# Reading a minibinder interface on Entamoeba uS4

We begin with a 66-residue minibinder that lays its second and third helices against a largely helical surface of its target, the small ribosomal subunit protein uS4 from Entamoeba. Every structure and outcome here is computed, and none has been measured.

Here is the target sequence: MGRCLRNHSITYKTPKVPYERERFDAELKLVGQFGLKNKKEIQRVHYMLGHMRTIAKVMLMKDAKDPKRLLEGAALLRRLHNLGILPRDQNKLEFVLALKEENLLERRLQTLVYRKGFAKSIHHARVLIRGKMIKVGKQVVDVPSFLVRVESEPLIQLADNTPLTNPEINGRRKRKNNHAGKEDN

And here is the starting design: GYEEFYDAADILEDVVRDHPGDVDLILAAFDTALQILMELPDDNDEVEDRGHDAYELGMAAIAANQ

Along binder helix 2, V23 and L27 rest against target V58, while F30, D31 and L34 gather around target H51. The end of that helix and the following loop offer backbone hydrogen bonds to target R44. Helix 3 then runs back, bringing binder H52 and Y55 to target Y47. Around these contacts, acidic binder side chains pair with the target's lysines and arginines.

Each variant is made from the best design so far, which we call the reference, and compared with it.

## 1. M38V

M38V is predicted to weaken binding. Near the end of helix 2, the binder's methionine lies against target R44 and M48. Valine keeps only the M48 contact, and the binder shifts on the target. A short, branched side chain probably cannot span this surface, so we stay with the starting design.

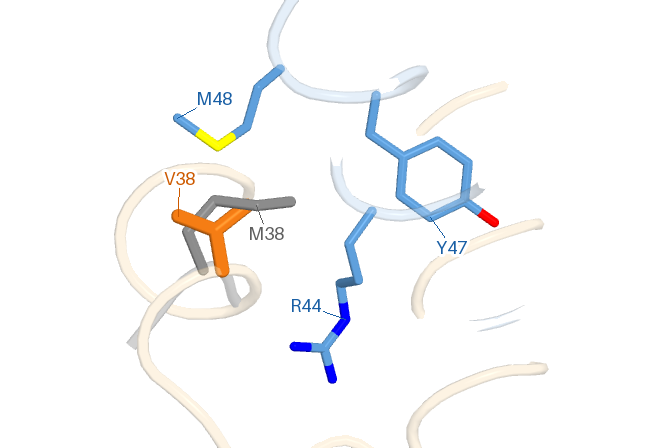
M38V beside target R44, Y47 and M48, with the old side chain in gray, the new one in orange and target residues in blue. In every panel, a dashed line is a polar contact in that particular model; the text counts only contacts that most of the models share.

## 2. L37F

Compared with the reference, the binder carrying L37F shows a predicted gain in affinity. Like leucine, the phenylalanine on helix 2 sits against target R44 and Y47 and hydrogen-bonds to R44 through its backbone. Elsewhere, binder D42 gains a salt bridge to target K37, and binder E48 settles against target K40. The broad ring may fit the flat arginine and tyrosine groups better, helping this end of the binder seat itself. We carry L37F forward.

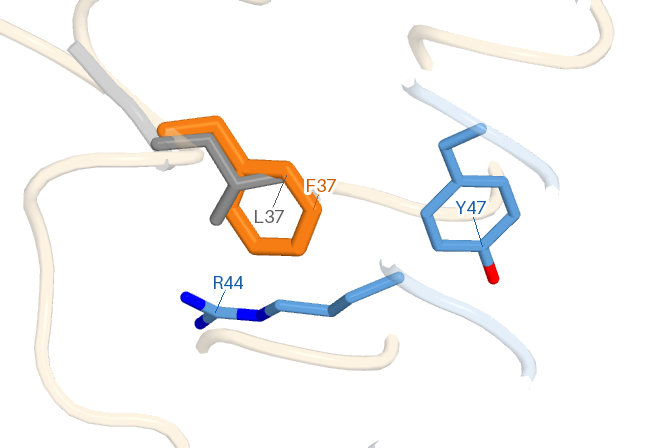
L37F with target R44 and Y47.

## 3. D24T

Predicted affinity after D24T is sharply reduced. Early in helix 2, the aspartate forms salt bridges with target K62 and K68. Threonine still touches K68 but has no charge to pair with either, and binder E48 loses its contact with target K40. Lost attraction may contribute, as may threonine's branching near the backbone, which suits helices poorly.

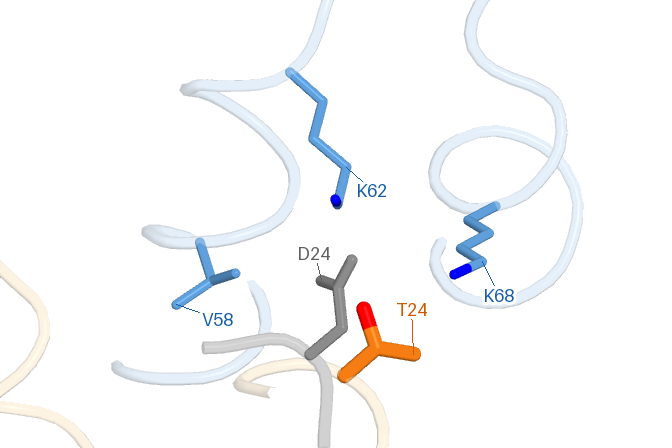
D24T with target V58, K62 and K68.

## 4. Y55I

Here's what Y55I does to this binder: it greatly lowers predicted affinity. The tyrosine on helix 3 leans against target Y47. With isoleucine, the binder cannot be placed reliably, so we have no new contacts to read. We can only infer that a branched aliphatic group is a poor substitute for tyrosine here.

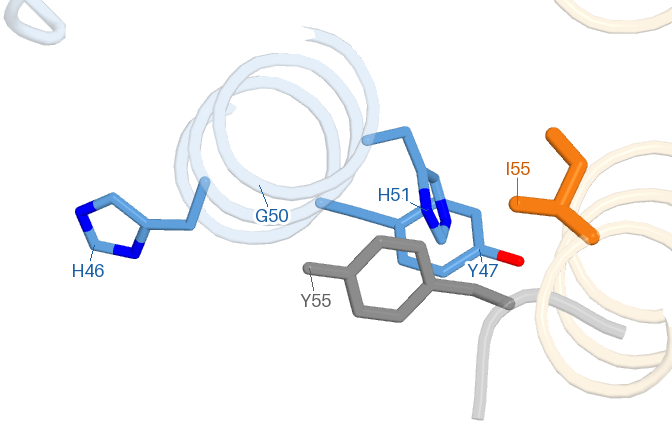
Y55I with target H46, Y47, G50 and H51.

## 5. D24H

For binding to the target, D24H is predicted to be detrimental. Histidine touches target M59, K62, K68 and E72, and hydrogen-bonds to K62 and E72. But the aspartate's salt bridges are gone, as is the contact between binder E48 and target K40. Notice that reaching more of the target need not make a better design.

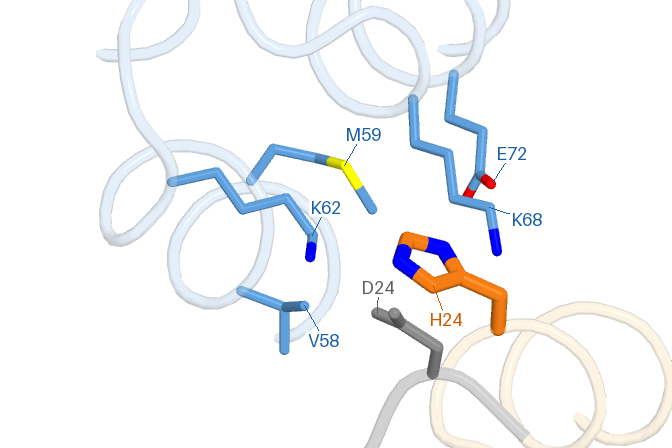
D24H with target V58, M59, K62, K68 and E72.

## 6. D42W

D42W greatly weakens modelled binding. This loop aspartate sits near the like charge of target E41, so replacing it might look attractive, but it also pairs with target K37. Tryptophan gives up that salt bridge to lie against target E41 and R44. Binder E48 also loses touch with target K40, and binder M59 with target G50. These losses apparently outweigh any relief from repulsion.

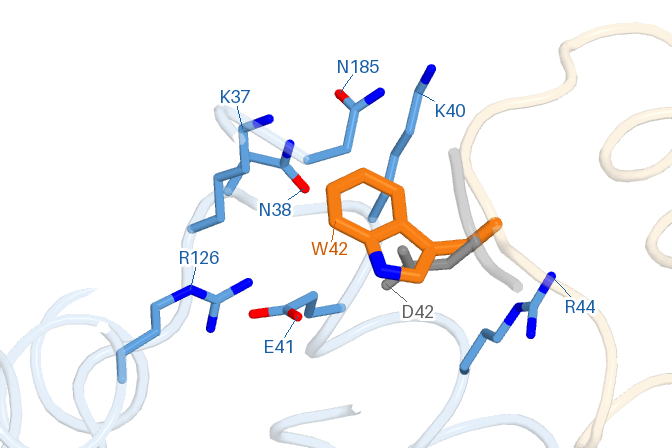
D42W with target residues including K37, K40, E41 and R44.

## 7. M38Y

Against the reference, the binder carrying M38Y shows a large loss of predicted affinity. The methionine now contacts target R44, Y47 and M48, whereas the tyrosine variant yields no trustworthy arrangement of the complex. Taken with valine, this suggests that the site favors a long, flexible side chain over a short branch or a rigid ring.

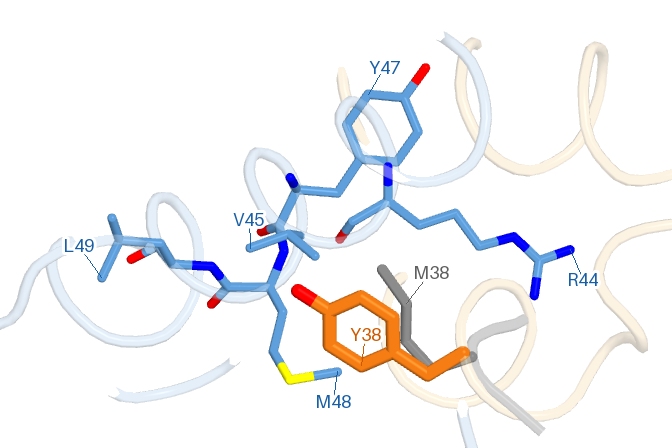
M38Y laid onto the reference pose, with target R44, V45, Y47, M48 and L49.

## 8. E48S

Computed affinity after E48S is much reduced. From helix 3, the glutamate forms a salt bridge with target R44 and rests against target K40. Serine only grazes them, and binder D42 loses its salt bridge to target K37. Both reach and negative charge seem useful on this basic patch.

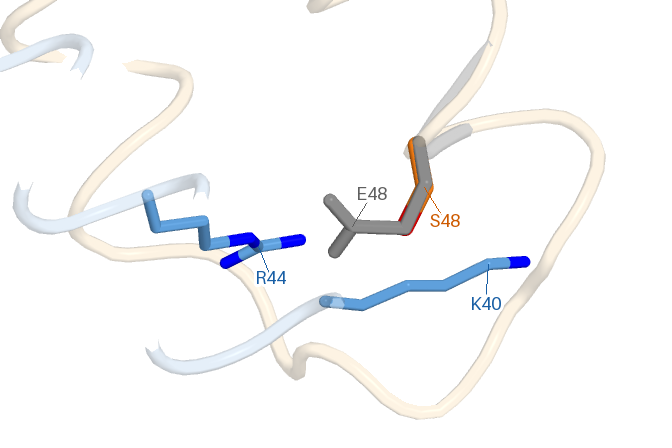
E48S with target K40 and R44, the old binder laid onto the new pose.

## 9. Y55V

What does Y55V do? It lowers predicted affinity steeply. As with isoleucine, the ring that meets target Y47 is removed and the binder's placement becomes uncertain. Hydrophobic character alone appears insufficient at this helix 3 position.

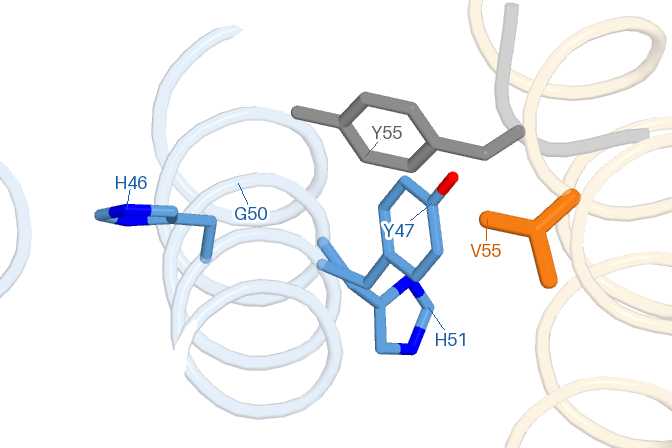
Y55V with target H46, Y47, G50 and H51.

## 10. E48A

For predicted binding, E48A is strongly detrimental. Alanine loses the salt bridge to target R44 and scarcely reaches target K40. Binder D42 parts from target K37, and binder M59 from target G50. New hydrogen bonds, from binder Q35 to target R79 and binder D42 to target S145, do not make up the difference. Since alanine suits helices well, the missing glutamate contacts are a likelier cause than a disturbed helix.

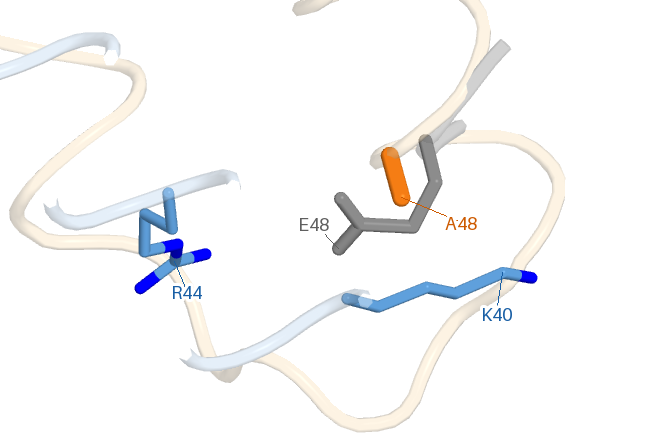
E48A with target K40 and R44.

## 11. Y55F

Y55F is predicted to weaken binding greatly. Only a hydroxyl is removed, and the ring still meets target Y47. Elsewhere, binder L27 gains contact with target T54, while binder M38 loses contact with target Y47. The hydroxyl seems to matter, but these contacts do not explain so large a drop.

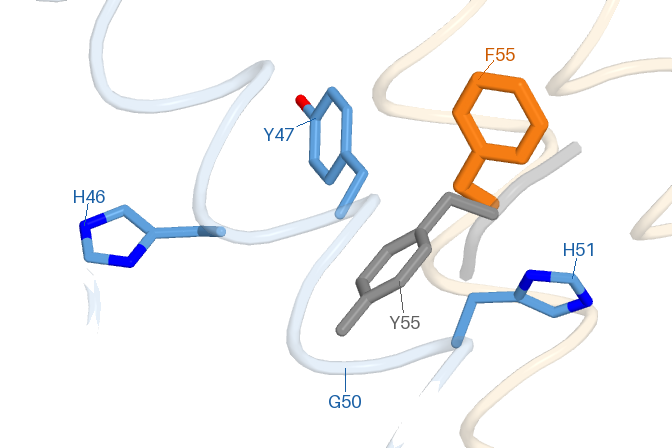
Y55F with target H46, Y47, G50 and H51.

## 12. G58Y

Relative to the reference, the binder carrying G58Y shows a gain in computed affinity. Glycine on helix 3 makes no lasting target contact. Tyrosine reaches across to target H51 and T54 and hydrogen-bonds to H51. It plausibly fills unused space, and replacing glycine may also steady the helix. The gain comes even though binder M38 loses contact with target Y47 and M48, and binder M59 with target G50. Our reference now carries L37F and G58Y.

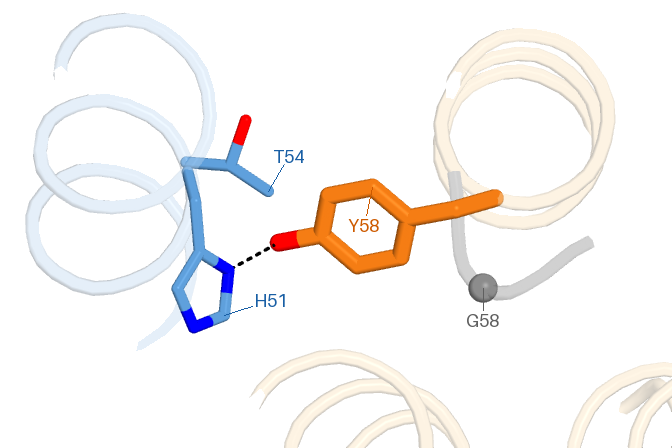
G58Y with target H51 and T54.

## 13. Y55R

Expected affinity after Y55R is greatly reduced. In this reference, binder Y55 lies against target H46 as well as Y47. Arginine leaves us without a dependable binding geometry. Losing the tyrosine is probably costly in itself, and a positive charge may be unwelcome on so basic a surface.

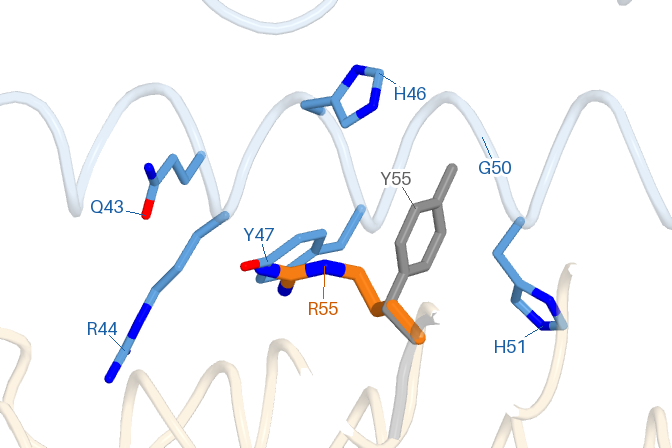
Y55R laid onto the reference pose, with target residues including R44, H46, Y47 and H51.

## 14. I36V

Here's what I36V does: it keeps predicted affinity about the same. Neither side chain at this helix 2 position holds a contact with the target, which probably explains why trimming it is tolerated. Binder L27 loses its contact with target I55 at no clear cost. We keep the reference.

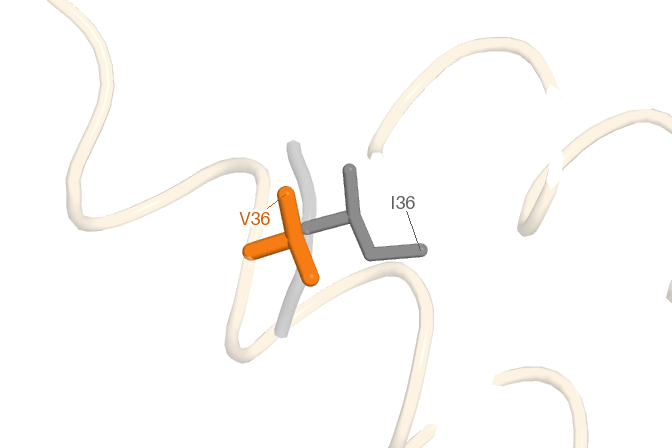
I36V, with no target residue close enough to be drawn.

## 15. G51M

For modelled binding, G51M is roughly neutral. Glycine on helix 3 hardly reaches target Y47, whereas methionine lies against it. However, the binder shifts, losing the backbone hydrogen bond from its F37 to target R44 and the hydrogen bond from its H52 to target Y47. The gain and the losses may cancel, and the mutation is not kept.

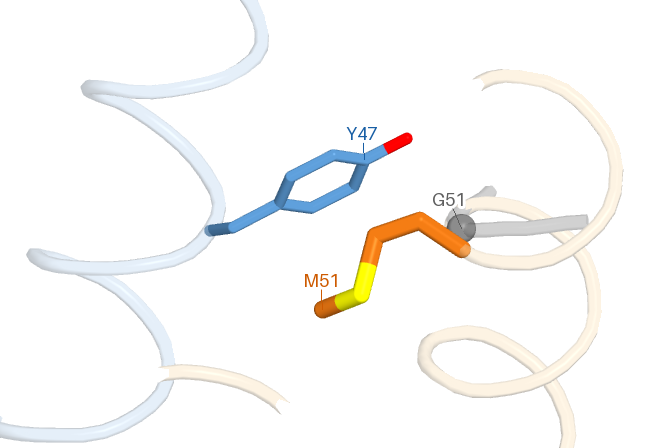
G51M with target Y47.

## 16. D24Q

D24Q has little effect on predicted binding. Glutamine keeps the contact with target K68 but gives up the salt bridge to target K62, and binder L27 parts from target I55. So a negative charge is not essential here. Glutamine may suit the helix better than threonine or histidine. The reference has also changed since those variants, and its D24 no longer forms a salt bridge with K68, so there may be less to lose. Aspartate stays.

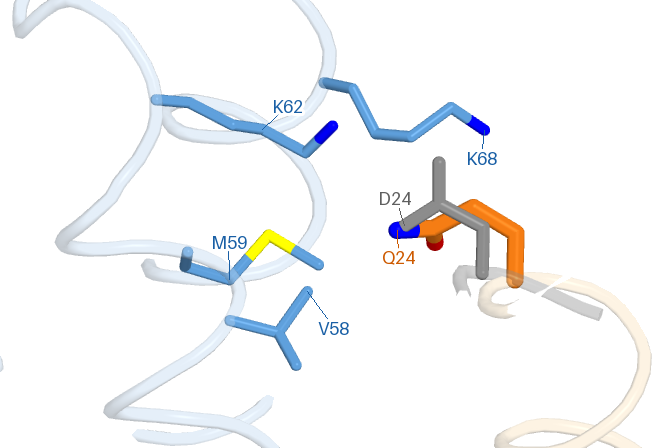
D24Q with target V58, M59, K62 and K68.

## 17. L34M

Compared with the reference, the binder carrying L34M shows essentially no change in predicted affinity. Leucine on helix 2 touches target Y47, M48 and H51, while methionine keeps only Y47. Both are hydrophobic and similar in size, though the contacts do not explain why the narrower footprint costs so little. We retain leucine.

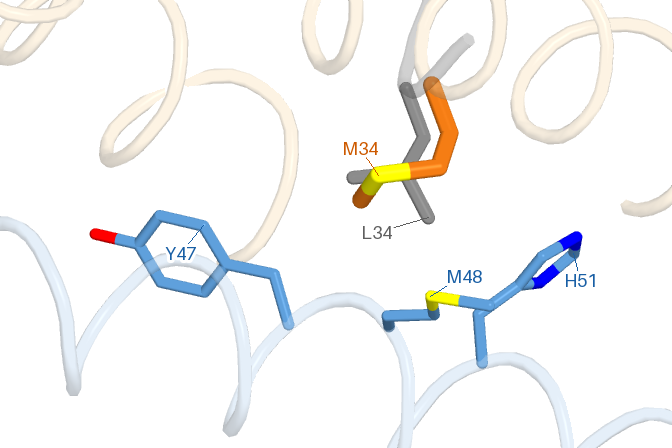
L34M with target Y47, M48 and H51.

## The final design and what the target wants

The best design overall carries L37F and G58Y. It is predicted to bind far better than the starting design, with a confidently modelled interface.

Here is its sequence: GYEEFYDAADILEDVVRDHPGDVDLILAAFDTALQIFMELPDDNDEVEDRGHDAYELYMAAIAANQ

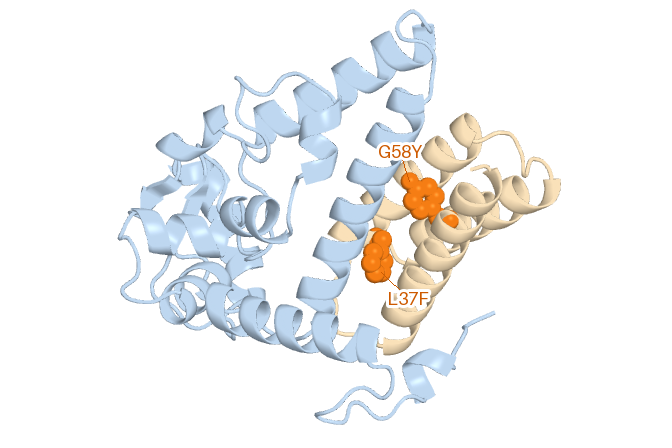
The whole final complex, with the target in pale blue, the binder in pale orange and the side chains changed by L37F and G58Y as orange spheres.

So what do the predictions favor? At the center, they favor aromatic side chains along the target helix running from R44 to T54. That means phenylalanine at binder position 37 against target R44 and Y47, and tyrosine at binder position 58 against target H51 and T54. Binder position 55 does best with tyrosine, which even phenylalanine cannot replace. At binder position 38, flexible methionine beats both valine and tyrosine.

Around that center, they favor acidic side chains facing the target's basic residues, especially binder E48 at target R44 and binder D42 at target K37. Binder position 24 accepts aspartate or, with Y58 present, glutamine. Binder positions 34 and 36 tolerate the conservative changes tried. The binder's V23, L27, F30 and I62 add hydrophobic contacts, and its D31, D45 and H52 add polar ones, although no variant tests them.

The predictions argue against shortening binder E48, replacing binder Y55, putting tryptophan at binder position 42, or putting threonine or histidine at binder position 24. They also suggest judging added bulk by what it displaces: growing a glycine into a larger side chain seems to pay when the existing hydrogen bonds to target R44 and Y47 survive.